# Residue replacements in a nanobody designed against a DUF2325 protein

The target is a DUF2325 domain-containing protein from Lachnospiraceae.

Target sequence: MSIVIIGGNERMVTRYENLCESYGCKAKVFVKENSSIKKKMGCPDLLLLFTNTVSHKMVMNASQEAKRNNIPIRRIHRASTAALQSVLEDIKGEEK

Starting nanobody, numbered sequentially rather than by an antibody scheme: EVQLVESGGGLVQAGGSLRLSCVASGITLSEHRIAWYRQPPGNERDWVATIYRTRTYYADSVKGRFTVSRDNAKNTLYLQMNSLEPEDTATYYCWDVENDIWGQGTLVTVSS

Predicted starting complex, target first:
């Protein structure tokens, strides 16, 4: 499962990536606005937005690209590992 | 110094069982997110399972066959592998996610 993360804290990128990988997910993290995000984002299985750390323009652009490609979006207010963990647990679920 | 040491690997016939151990030093396993990964010969590492506090998560390919457990008194993580298939042949690693520390791995070979 591939995940694109938009926003967050630059010093936390490795922690975001490792947390995703600890649930078998591969992550690409884009903390700051970058003209290449549209090309580098690809078509992940999920787009995660840390809304408190990104510009309105960045959110709009990423959201529009995700809608064009039918990519699910999850919006998270705080850029914390606890918030990311909660989303990953929802997606993977404890063995059911 | 943080170290993870895997053991319990070996040769087993298909349908058999093995229990792997991951002994930790320098950390308290119950406080860390620990994952099992495996690397089949000539392939990339694949996620197997993760334990964090009281919660466990499994890859679809191993659900119902593999079980993770932890013995906090021995600071040891276990991977019980049942109904083994040749496709389970790999080097198995434990990974301390918070410290980004990997063990050296233990080889499991499943023959048909």
């Amino acid at each position: 499962m591939s995940i694109v993360i938009i926003g967050g804290n630059e010093r936390m990128v490795t922690r975001y990536e490792n947390l995703c990988e600890s649930y078998g997910c591969k992550a690409k993290v884009f903390v700051k606005e970058n003209s290449s995000i549209k090309k580098k984002m690809g078509c992940p299985d999920l787009l995660l937005l840390f809304t408190n750390t990104v510009s309105h323009k960045m959110v709009m652009n990423a959201s529009q690209e995700a809608k064009r490609n039918n990519i699910p979006i999850r919006r998270i207010h705080r850029a914390s590992t606890a918030a990311l963990q909660s989303v990953l647990e929802d997606i993977k679920g404890e063995e059911k | 110094e943080v170290q993870l040491v895997e053991s319990g690997g070996g040769l087993v016939q298909a349908g058999g069982s093995l229990r792997l151990s991951c002994v930790a030093s320098g950390i308290t396993l119950s406080e860390h997110r620990i994952a099992w990964y495996r690397q089949p010969p000539g392939n990339e590492r694949d996620w197997v399972a993760t334990i964090y506090r009281t919660r466990t998560y499994y890859a679809d390919s191993v659900k119902g066959r593999f079980t993770v457990s932890r013995d906090n008194a021995k600071n040891t993580l276990y991977l019980q592998m049942n109904s083994l298939e040749p496709e389970d042949t790999a080097t198995y690693y434990c990974w301390d996610v918070e410290n980004d520390i990997w063990g050296q791995g233990t080889l499991v070979t499943v023959s048909s």

All structures here are computed, so every effect on binding is a prediction rather than a measurement.

## 1. Trp95His

Trp95, in the binder's CDR3, lies against target helix residues Asn18, Glu21 and Ser22. Replacing it with histidine is predicted to be advantageous, and this variant becomes the baseline, the best design so far.

His95 only grazes Asn18. Binder Thr50 gains contact with target Ser22, while binder Tyr37 loses its hydrogen bond to the Glu21 backbone. The smaller ring may let neighboring residues settle against the helix.

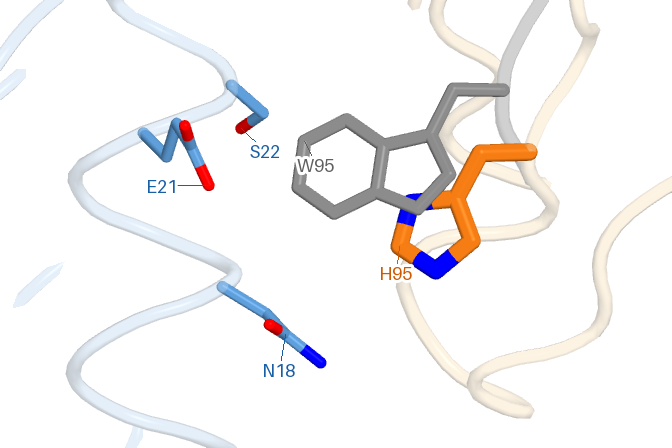
Trp95His near target Asn18, Glu21 and Ser22, with the old side chain gray, the new one orange and target residues blue. Only one of the repeated predictions is pictured each time, with dashes for its possible hydrogen bonds; the text follows the consensus of the predictions, so the two can differ.

## 2. Arg33Val

In CDR1, Arg33 contacts target Leu19, Ser22 and Tyr23 and hydrogen-bonds to Tyr23 and Gln85. Valine here is predicted to be severely damaging, so arginine stays.

No reliable binding pose emerges. A short, nonpolar side chain probably cannot replace arginine's reach or hydrogen bonding.

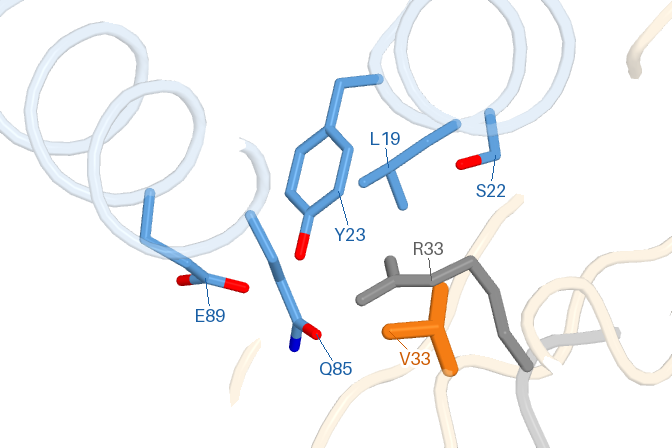
Arg33Val with target Leu19, Ser22, Tyr23 and Gln85.

## 3. Tyr52Ser

Tyr52 in CDR2 makes only glancing contact with target Gln85. The change to serine is predicted to be advantageous and is carried forward.

The pose shifts, and Ser52 hydrogen-bonds to Glu94 in a target loop. Binder Arg33 gives up target Leu19 and Gln85 for a salt bridge with Glu94 and a hydrogen bond to the Ser22 backbone. Binder Tyr37 trades contact with target Glu21 for a bond to Asn18. Removing the ring likely makes room for this polar network.

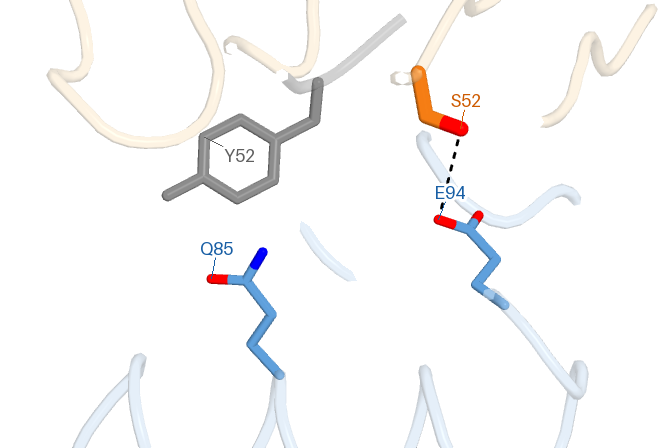
Tyr52Ser with target Gln85 and Glu94.

## 4. Thr50Ser and Arg55His

Both replacements fall in CDR2. Thr50 touches target Ser22 and hydrogen-bonds to its backbone, while Arg55 bonds to the backbone of target Lys92 and Gly93 and rests against Glu94. Together the replacements are predicted to be advantageous, and both enter the baseline.

Ser50 keeps threonine's contacts, and His55 stays against Glu94 without the backbone bonds. The contacts do not explain the gain, and neither replacement can be credited alone.

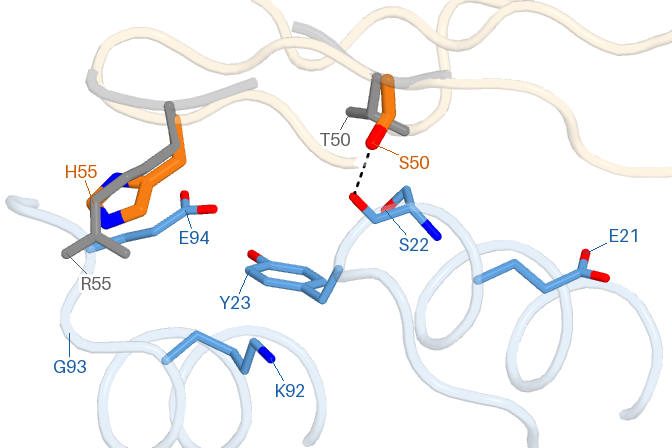
Thr50Ser and Arg55His with target Ser22, Lys92, Gly93 and Glu94.

## 5. Ser52Tyr

This variant restores tyrosine at binder position 52, where serine hydrogen-bonds to target Glu94. The reversal is predicted to be highly damaging and is dropped.

The pose moves again, leaving Tyr52 just brushing target Gln85. Binder Arg33 loses its Glu94 salt bridge and Ser22 backbone bond, and binder Tyr37 loses its bond to target Asn18. Some packing is gained elsewhere, but the polar network appears to matter more.

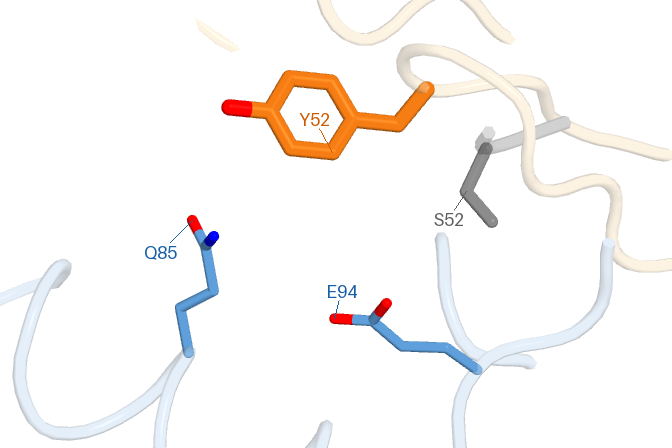
Ser52Tyr with target Gln85 and Glu94.

## 6. Arg33Lys

Binder Arg33 now lies against target Ser22 and Tyr23, hydrogen-bonds to Tyr23 and the Ser22 backbone, and forms a salt bridge with Glu94. Lysine is predicted to be severely damaging, leaving the baseline unchanged.

Lys33 keeps all of these except the Tyr23 hydrogen bond, and binder Asp100 gains a salt bridge with target Arg15. However, binder Tyr37 and His95 lose interactions with target Asn18, as does binder Tyr57 with target Gly24. Charge alone seems insufficient: arginine's flat guanidinium group donates hydrogen bonds in several directions and may keep the wider interface aligned.

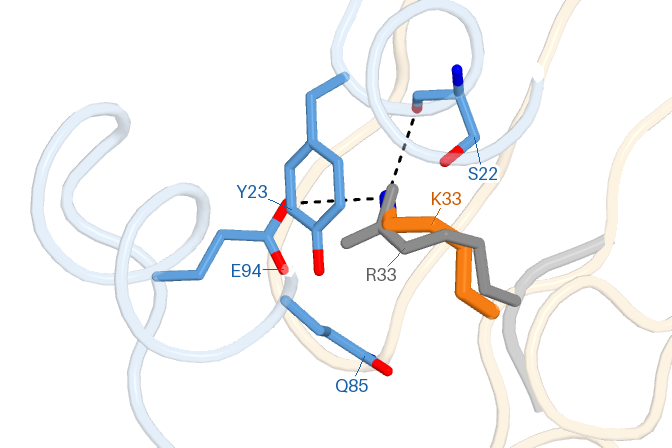
Arg33Lys with target Ser22, Tyr23, Gln85 and Glu94.

## 7. Ser50Trp and Thr54Ile

In CDR2, Ser50 sits against target Ser22 and bonds to its backbone, while Thr54 skims target Glu94 and Glu95. The pair of replacements is predicted to be very damaging, and neither is kept.

The complex cannot be modeled with confidence. Crowding by tryptophan is a plausible cause, though Ile54 may contribute.

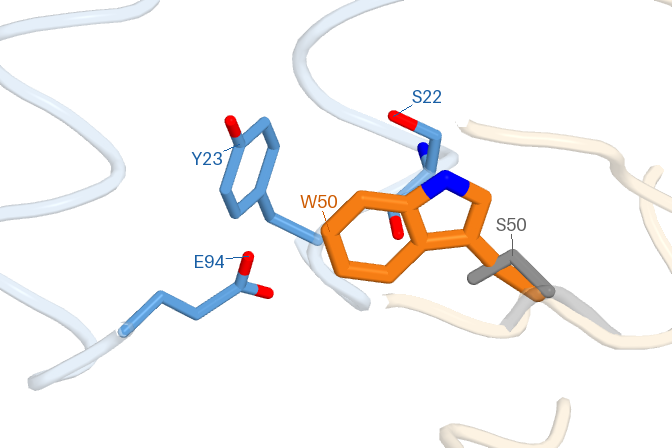
Ser50Trp overlaid on the baseline pose, with target Ser22, Tyr23 and Glu94.

## 8. Glu98Asp

Glu98 in CDR3 hydrogen-bonds to target Gln85 and, through its own backbone, to target Arg15. Aspartate is predicted to be tolerated, with essentially no change, so the baseline retains glutamate.

Asp98 still bonds to Gln85, and the backbone of binder Val97 takes over the Arg15 bond, although binder His95 loses contact with target Asn18. Either acid seems able to serve here.

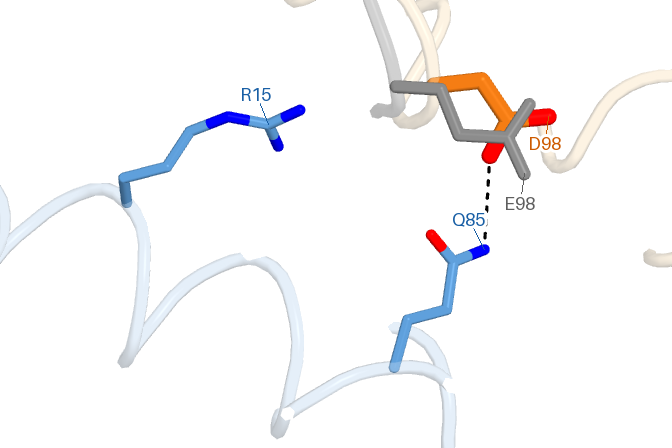
Glu98Asp with target Arg15 and Gln85.

## 9. Ser50Tyr

Binder Ser50, which touches target Ser22 and bonds to its backbone, is now replaced on its own. Tyrosine is predicted to be severely damaging, and serine remains.

Modeling finds no dependable pose. Since threonine and serine both fit, the space beside the target helix is probably too tight for an aromatic ring.

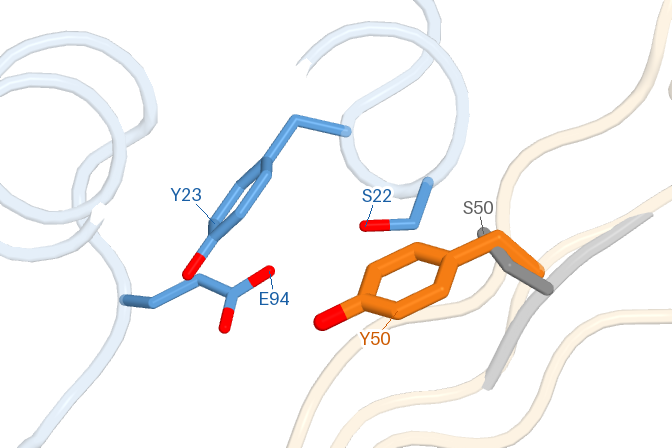
Ser50Tyr overlaid on the baseline pose, with target Ser22, Tyr23 and Glu94.

## 10. Ser50Arg and Ser52Arg

These CDR2 serines hydrogen-bond to the target's Ser22 backbone and Glu94, respectively. Arginine at both sites is predicted to be highly damaging, so the baseline stands.

There is no trustworthy pose to inspect. Although the nearby target loop is acidic, the added bulk likely outweighs any charge attraction. The two effects cannot be separated.

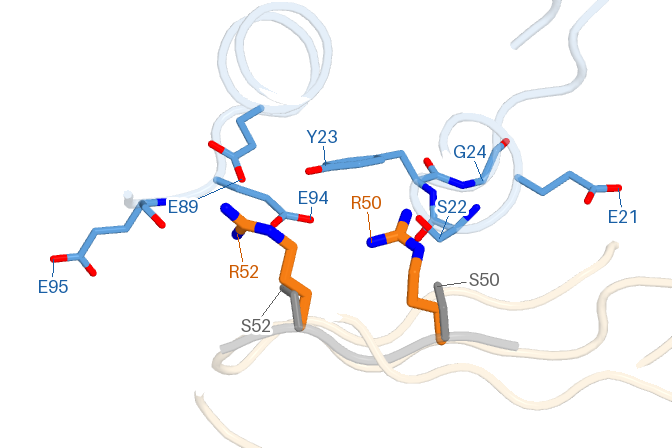
Ser50Arg and Ser52Arg placed on the baseline pose, with target Ser22, Tyr23, Glu89, Glu94 and Glu95.

## 11. Arg53Phe

Arg53 in CDR2 has only marginal contact with target Lys96. Phenylalanine is predicted to be damaging and is not adopted.

Phe53 actually lies more fully against Lys96, so contacts alone do not explain the result. Losing a positive charge near the target's acidic Glu94 and Glu95 may be the cost.

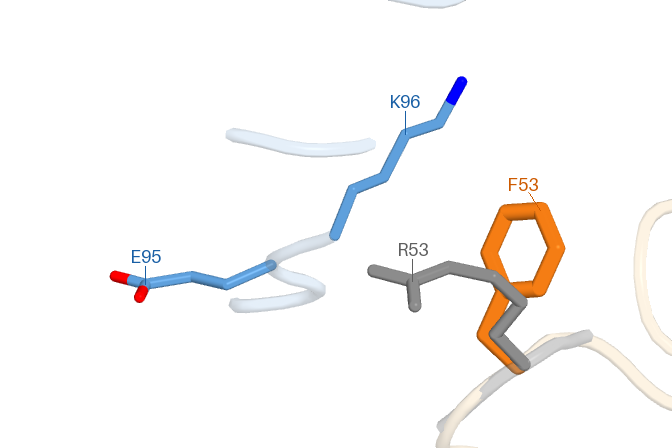
Arg53Phe with target Glu95 and Lys96.

## 12. Val97Trp

Val97 in CDR3 rests on target Leu19 and Ser22. Tryptophan is predicted to be advantageous and joins the baseline.

Trp97 spreads across target Arg15, Asn18, Leu19 and Thr81. Its backbone hydrogen-bonds to Arg15, and it also bonds to that residue's backbone. Binder Arg33 switches a hydrogen bond from target Tyr23 to Ser22, binder Ser50 switches from the backbone of Ser22 to that of Glu21, and binder Glu98 loses its Arg15 bond. The broad indole probably helps by covering helical surface that valine cannot reach.

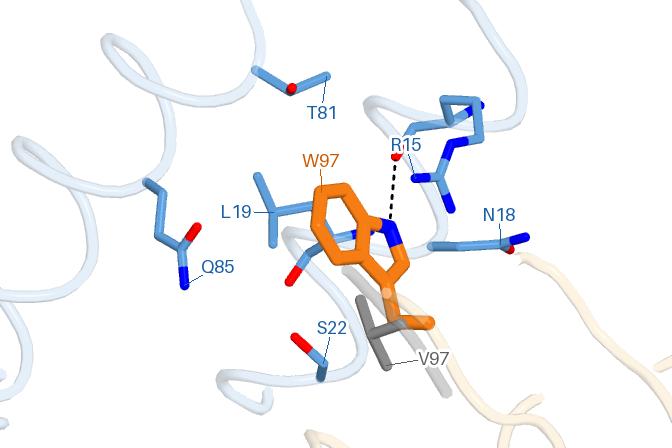
Val97Trp with target Arg15, Asn18, Leu19, Ser22 and Thr81.

## 13. His55Trp and Trp97Tyr

Binder His55 leans on target Glu94, while binder Trp97 covers target Arg15, Asn18, Leu19 and Thr81. This double replacement is predicted to be severely damaging and is discarded.

No convincing pose results. Extra bulk at position 55, loss of the indole at 97, or both could be responsible.

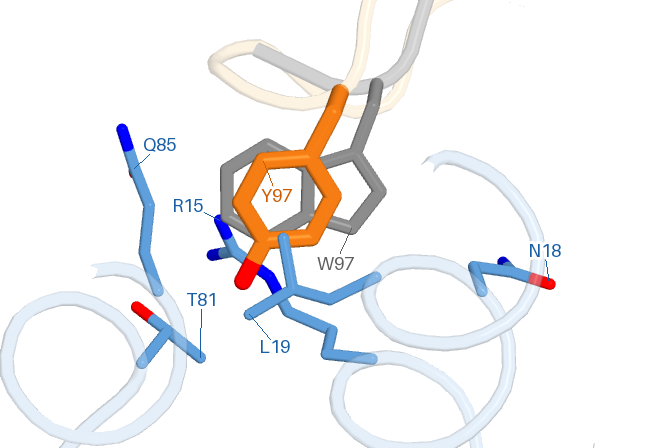
Trp97Tyr with target Arg15, Asn18, Leu19 and Thr81.

## 14. Tyr57Arg

Tyr57 in CDR2 contacts target Ser22, Tyr23, Gly24, Lys92 and Glu94, and hydrogen-bonds to Glu94. Putting arginine here is predicted to be very damaging, so tyrosine stays.

The binder can no longer be placed reliably. Arginine could in principle pair with Glu94, but its flexible chain is probably a poor substitute for a ring spanning two target segments.

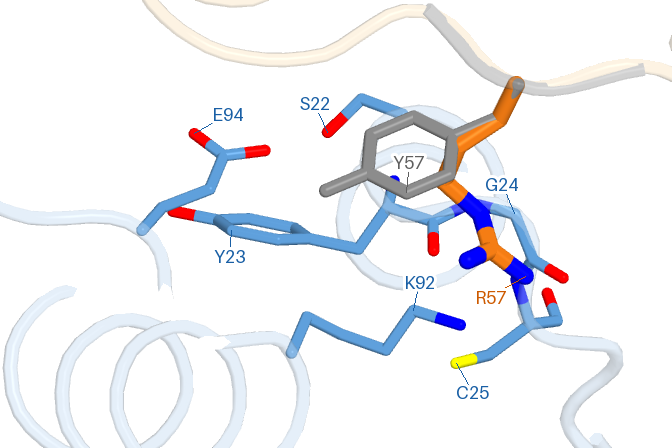
Tyr57Arg overlaid on the baseline pose, with target Ser22, Tyr23, Gly24, Lys92 and Glu94.

## 15. Tyr57Gly

This replacement removes the same binder side chain from between the target's Ser22–Gly24 stretch and its Lys92 and Glu94. It is predicted to be severely damaging, and the baseline holds.

Again the pose is uncertain. Glycine offers neither ring nor hydroxyl and may also loosen the binder's backbone. Both variants at this position suggest that tyrosine's shape matters.

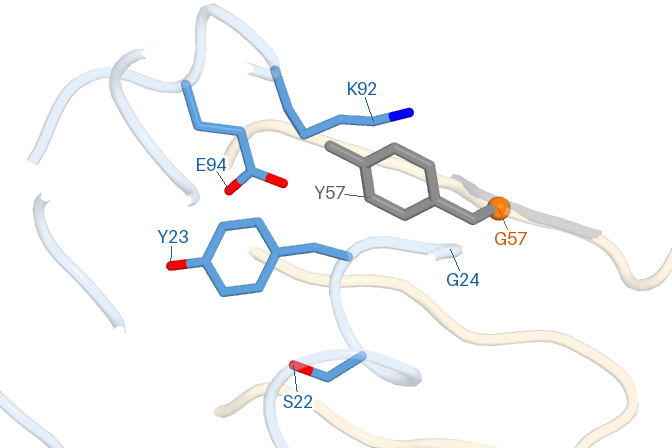
Tyr57Gly placed on the baseline pose, with target Ser22, Tyr23, Gly24, Lys92 and Glu94.

## 16. Ser52Leu

Leucine replaces binder Ser52, a hydrogen-bond partner of target Glu94. The change is predicted to be highly damaging and is not retained.

Leu52 contacts target Tyr23 instead. Binder Arg33 loses its Tyr23 packing and its bonds to target Ser22 while gaining one to Gln85, and binder Arg53 gains a salt bridge with target Glu89. As with tyrosine, a larger residue at 52 appears to disturb Arg33 as well as forfeiting the Glu94 bond.

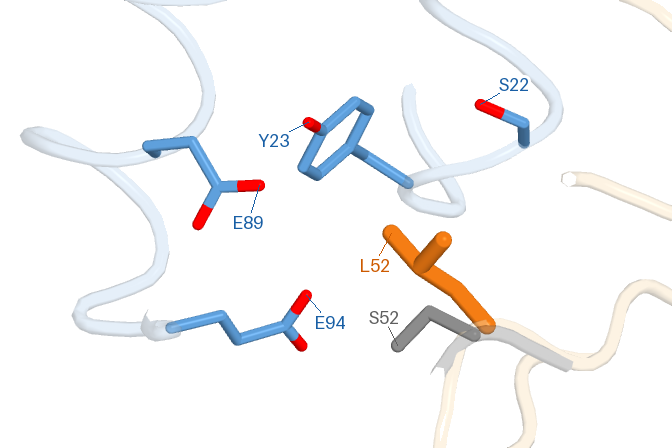
Ser52Leu with target Ser22, Tyr23, Glu89 and Glu94.

## 17. Trp97Thr

Binder Trp97 hydrogen-bonds with target Arg15 and lies across Arg15, Asn18, Leu19 and Thr81. Threonine is predicted to be damaging, so tryptophan is kept.

Thr97 touches only Leu19, and the hydrogen bonds of binder Arg33 and Ser50 return to their earlier partners. Like valine, threonine is probably too small to cover this patch.

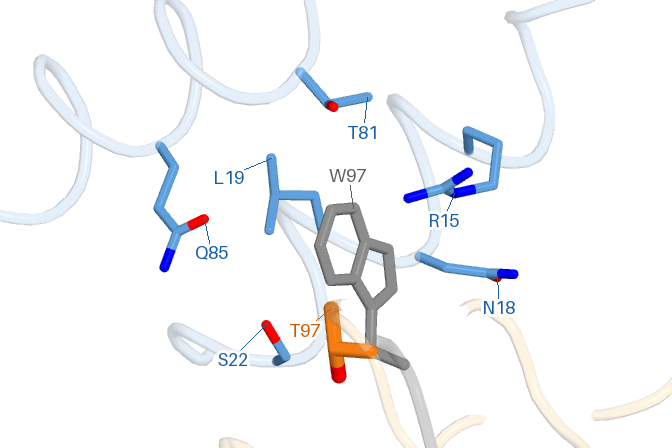
Trp97Thr with target Arg15, Asn18, Leu19 and Thr81.

## 18. Trp97Gln

Glutamine now replaces binder Trp97 on the same target patch of Arg15, Asn18, Leu19 and Thr81. This too is predicted to be damaging, and the baseline is unchanged.

Gln97 still bonds to Arg15 through its own backbone but packs only against Leu19, and binder His95 loses contact with target Asn18. That backbone bond apparently cannot make up for the indole's broad surface.

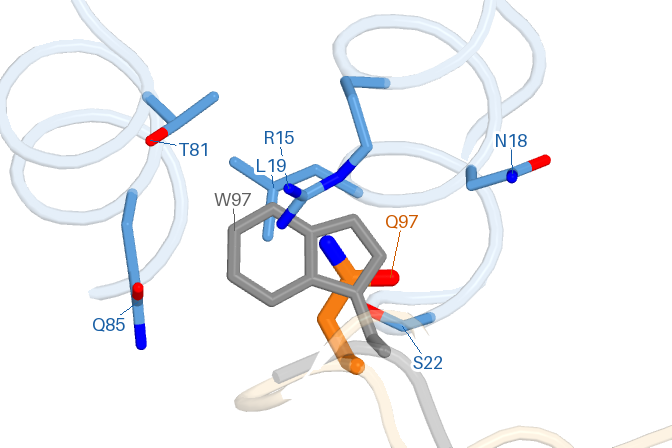
Trp97Gln with target Arg15, Asn18, Leu19 and Thr81.

## 19. Arg53Asp

Binder Arg53 lightly brushes target Glu95 and Lys96. Reversing its charge with aspartate is predicted to be severely damaging, so arginine remains.

The variant has no reliable pose. Repulsion from the target's acidic loop would fit the trend here, with positive arginine favored over neutral phenylalanine and negative aspartate faring worst.

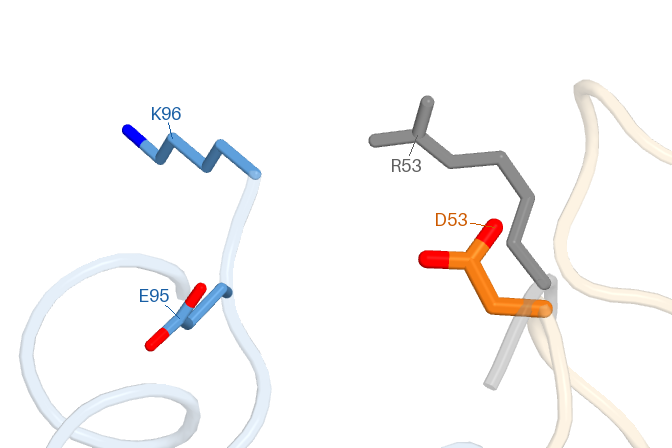
Arg53Asp overlaid on the baseline pose, with target Glu95 and Lys96.

## What this target wants from a binder

The best design is variant 12, which carries Thr50Ser, Tyr52Ser, Arg55His, Trp95His and Val97Trp. It is predicted to be far better than the starting nanobody, and its interface is modeled with confidence.

Final sequence: EVQLVESGGGLVQAGGSLRLSCVASGITLSEHRIAWYRQPPGNERDWVASISRTHTYYADSVKGRFTVSRDNAKNTLYLQMNSLEPEDTATYYCHDWENDIWGQGTLVTVSS

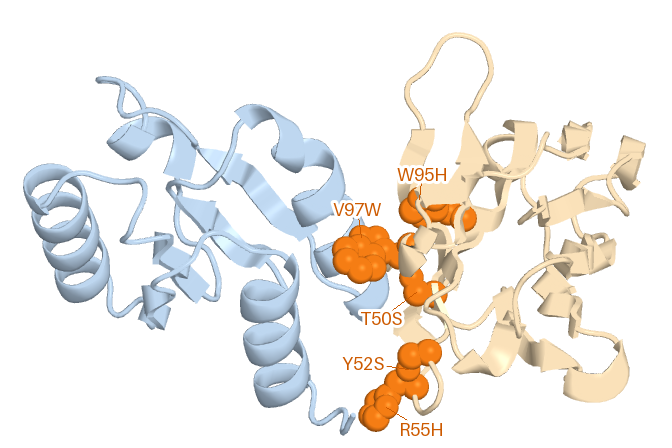
The final complex, with the target pale blue, the binder pale orange and side chains that differ from the start as orange spheres.

The predictions favor a binder that holds both the target's Arg15–Tyr23 helical stretch and its loop around Glu94. Binder Arg33 and Tyr57 link these regions, arginine through hydrogen bonds and a salt bridge, tyrosine through its ring and a hydrogen bond. Binder Trp97 supplies a broad aromatic surface over target Arg15, Asn18, Leu19 and Thr81. Framework Tyr37 and Trp47 add contacts around target Glu21, though neither is varied.

Around these anchors, the predictions favor small hydroxyl-bearing residues at binder positions 50 and 52, histidine over tryptophan at 95, and arginine at 53, probably for its charge. Either acid suits position 98, while His55 is supported only in combination with Ser50.

They disfavor bulk at binder positions 50 and 52, phenylalanine or especially aspartate at 53, loss of the ring at 57, smaller residues at 97, and replacing Arg33 even with lysine.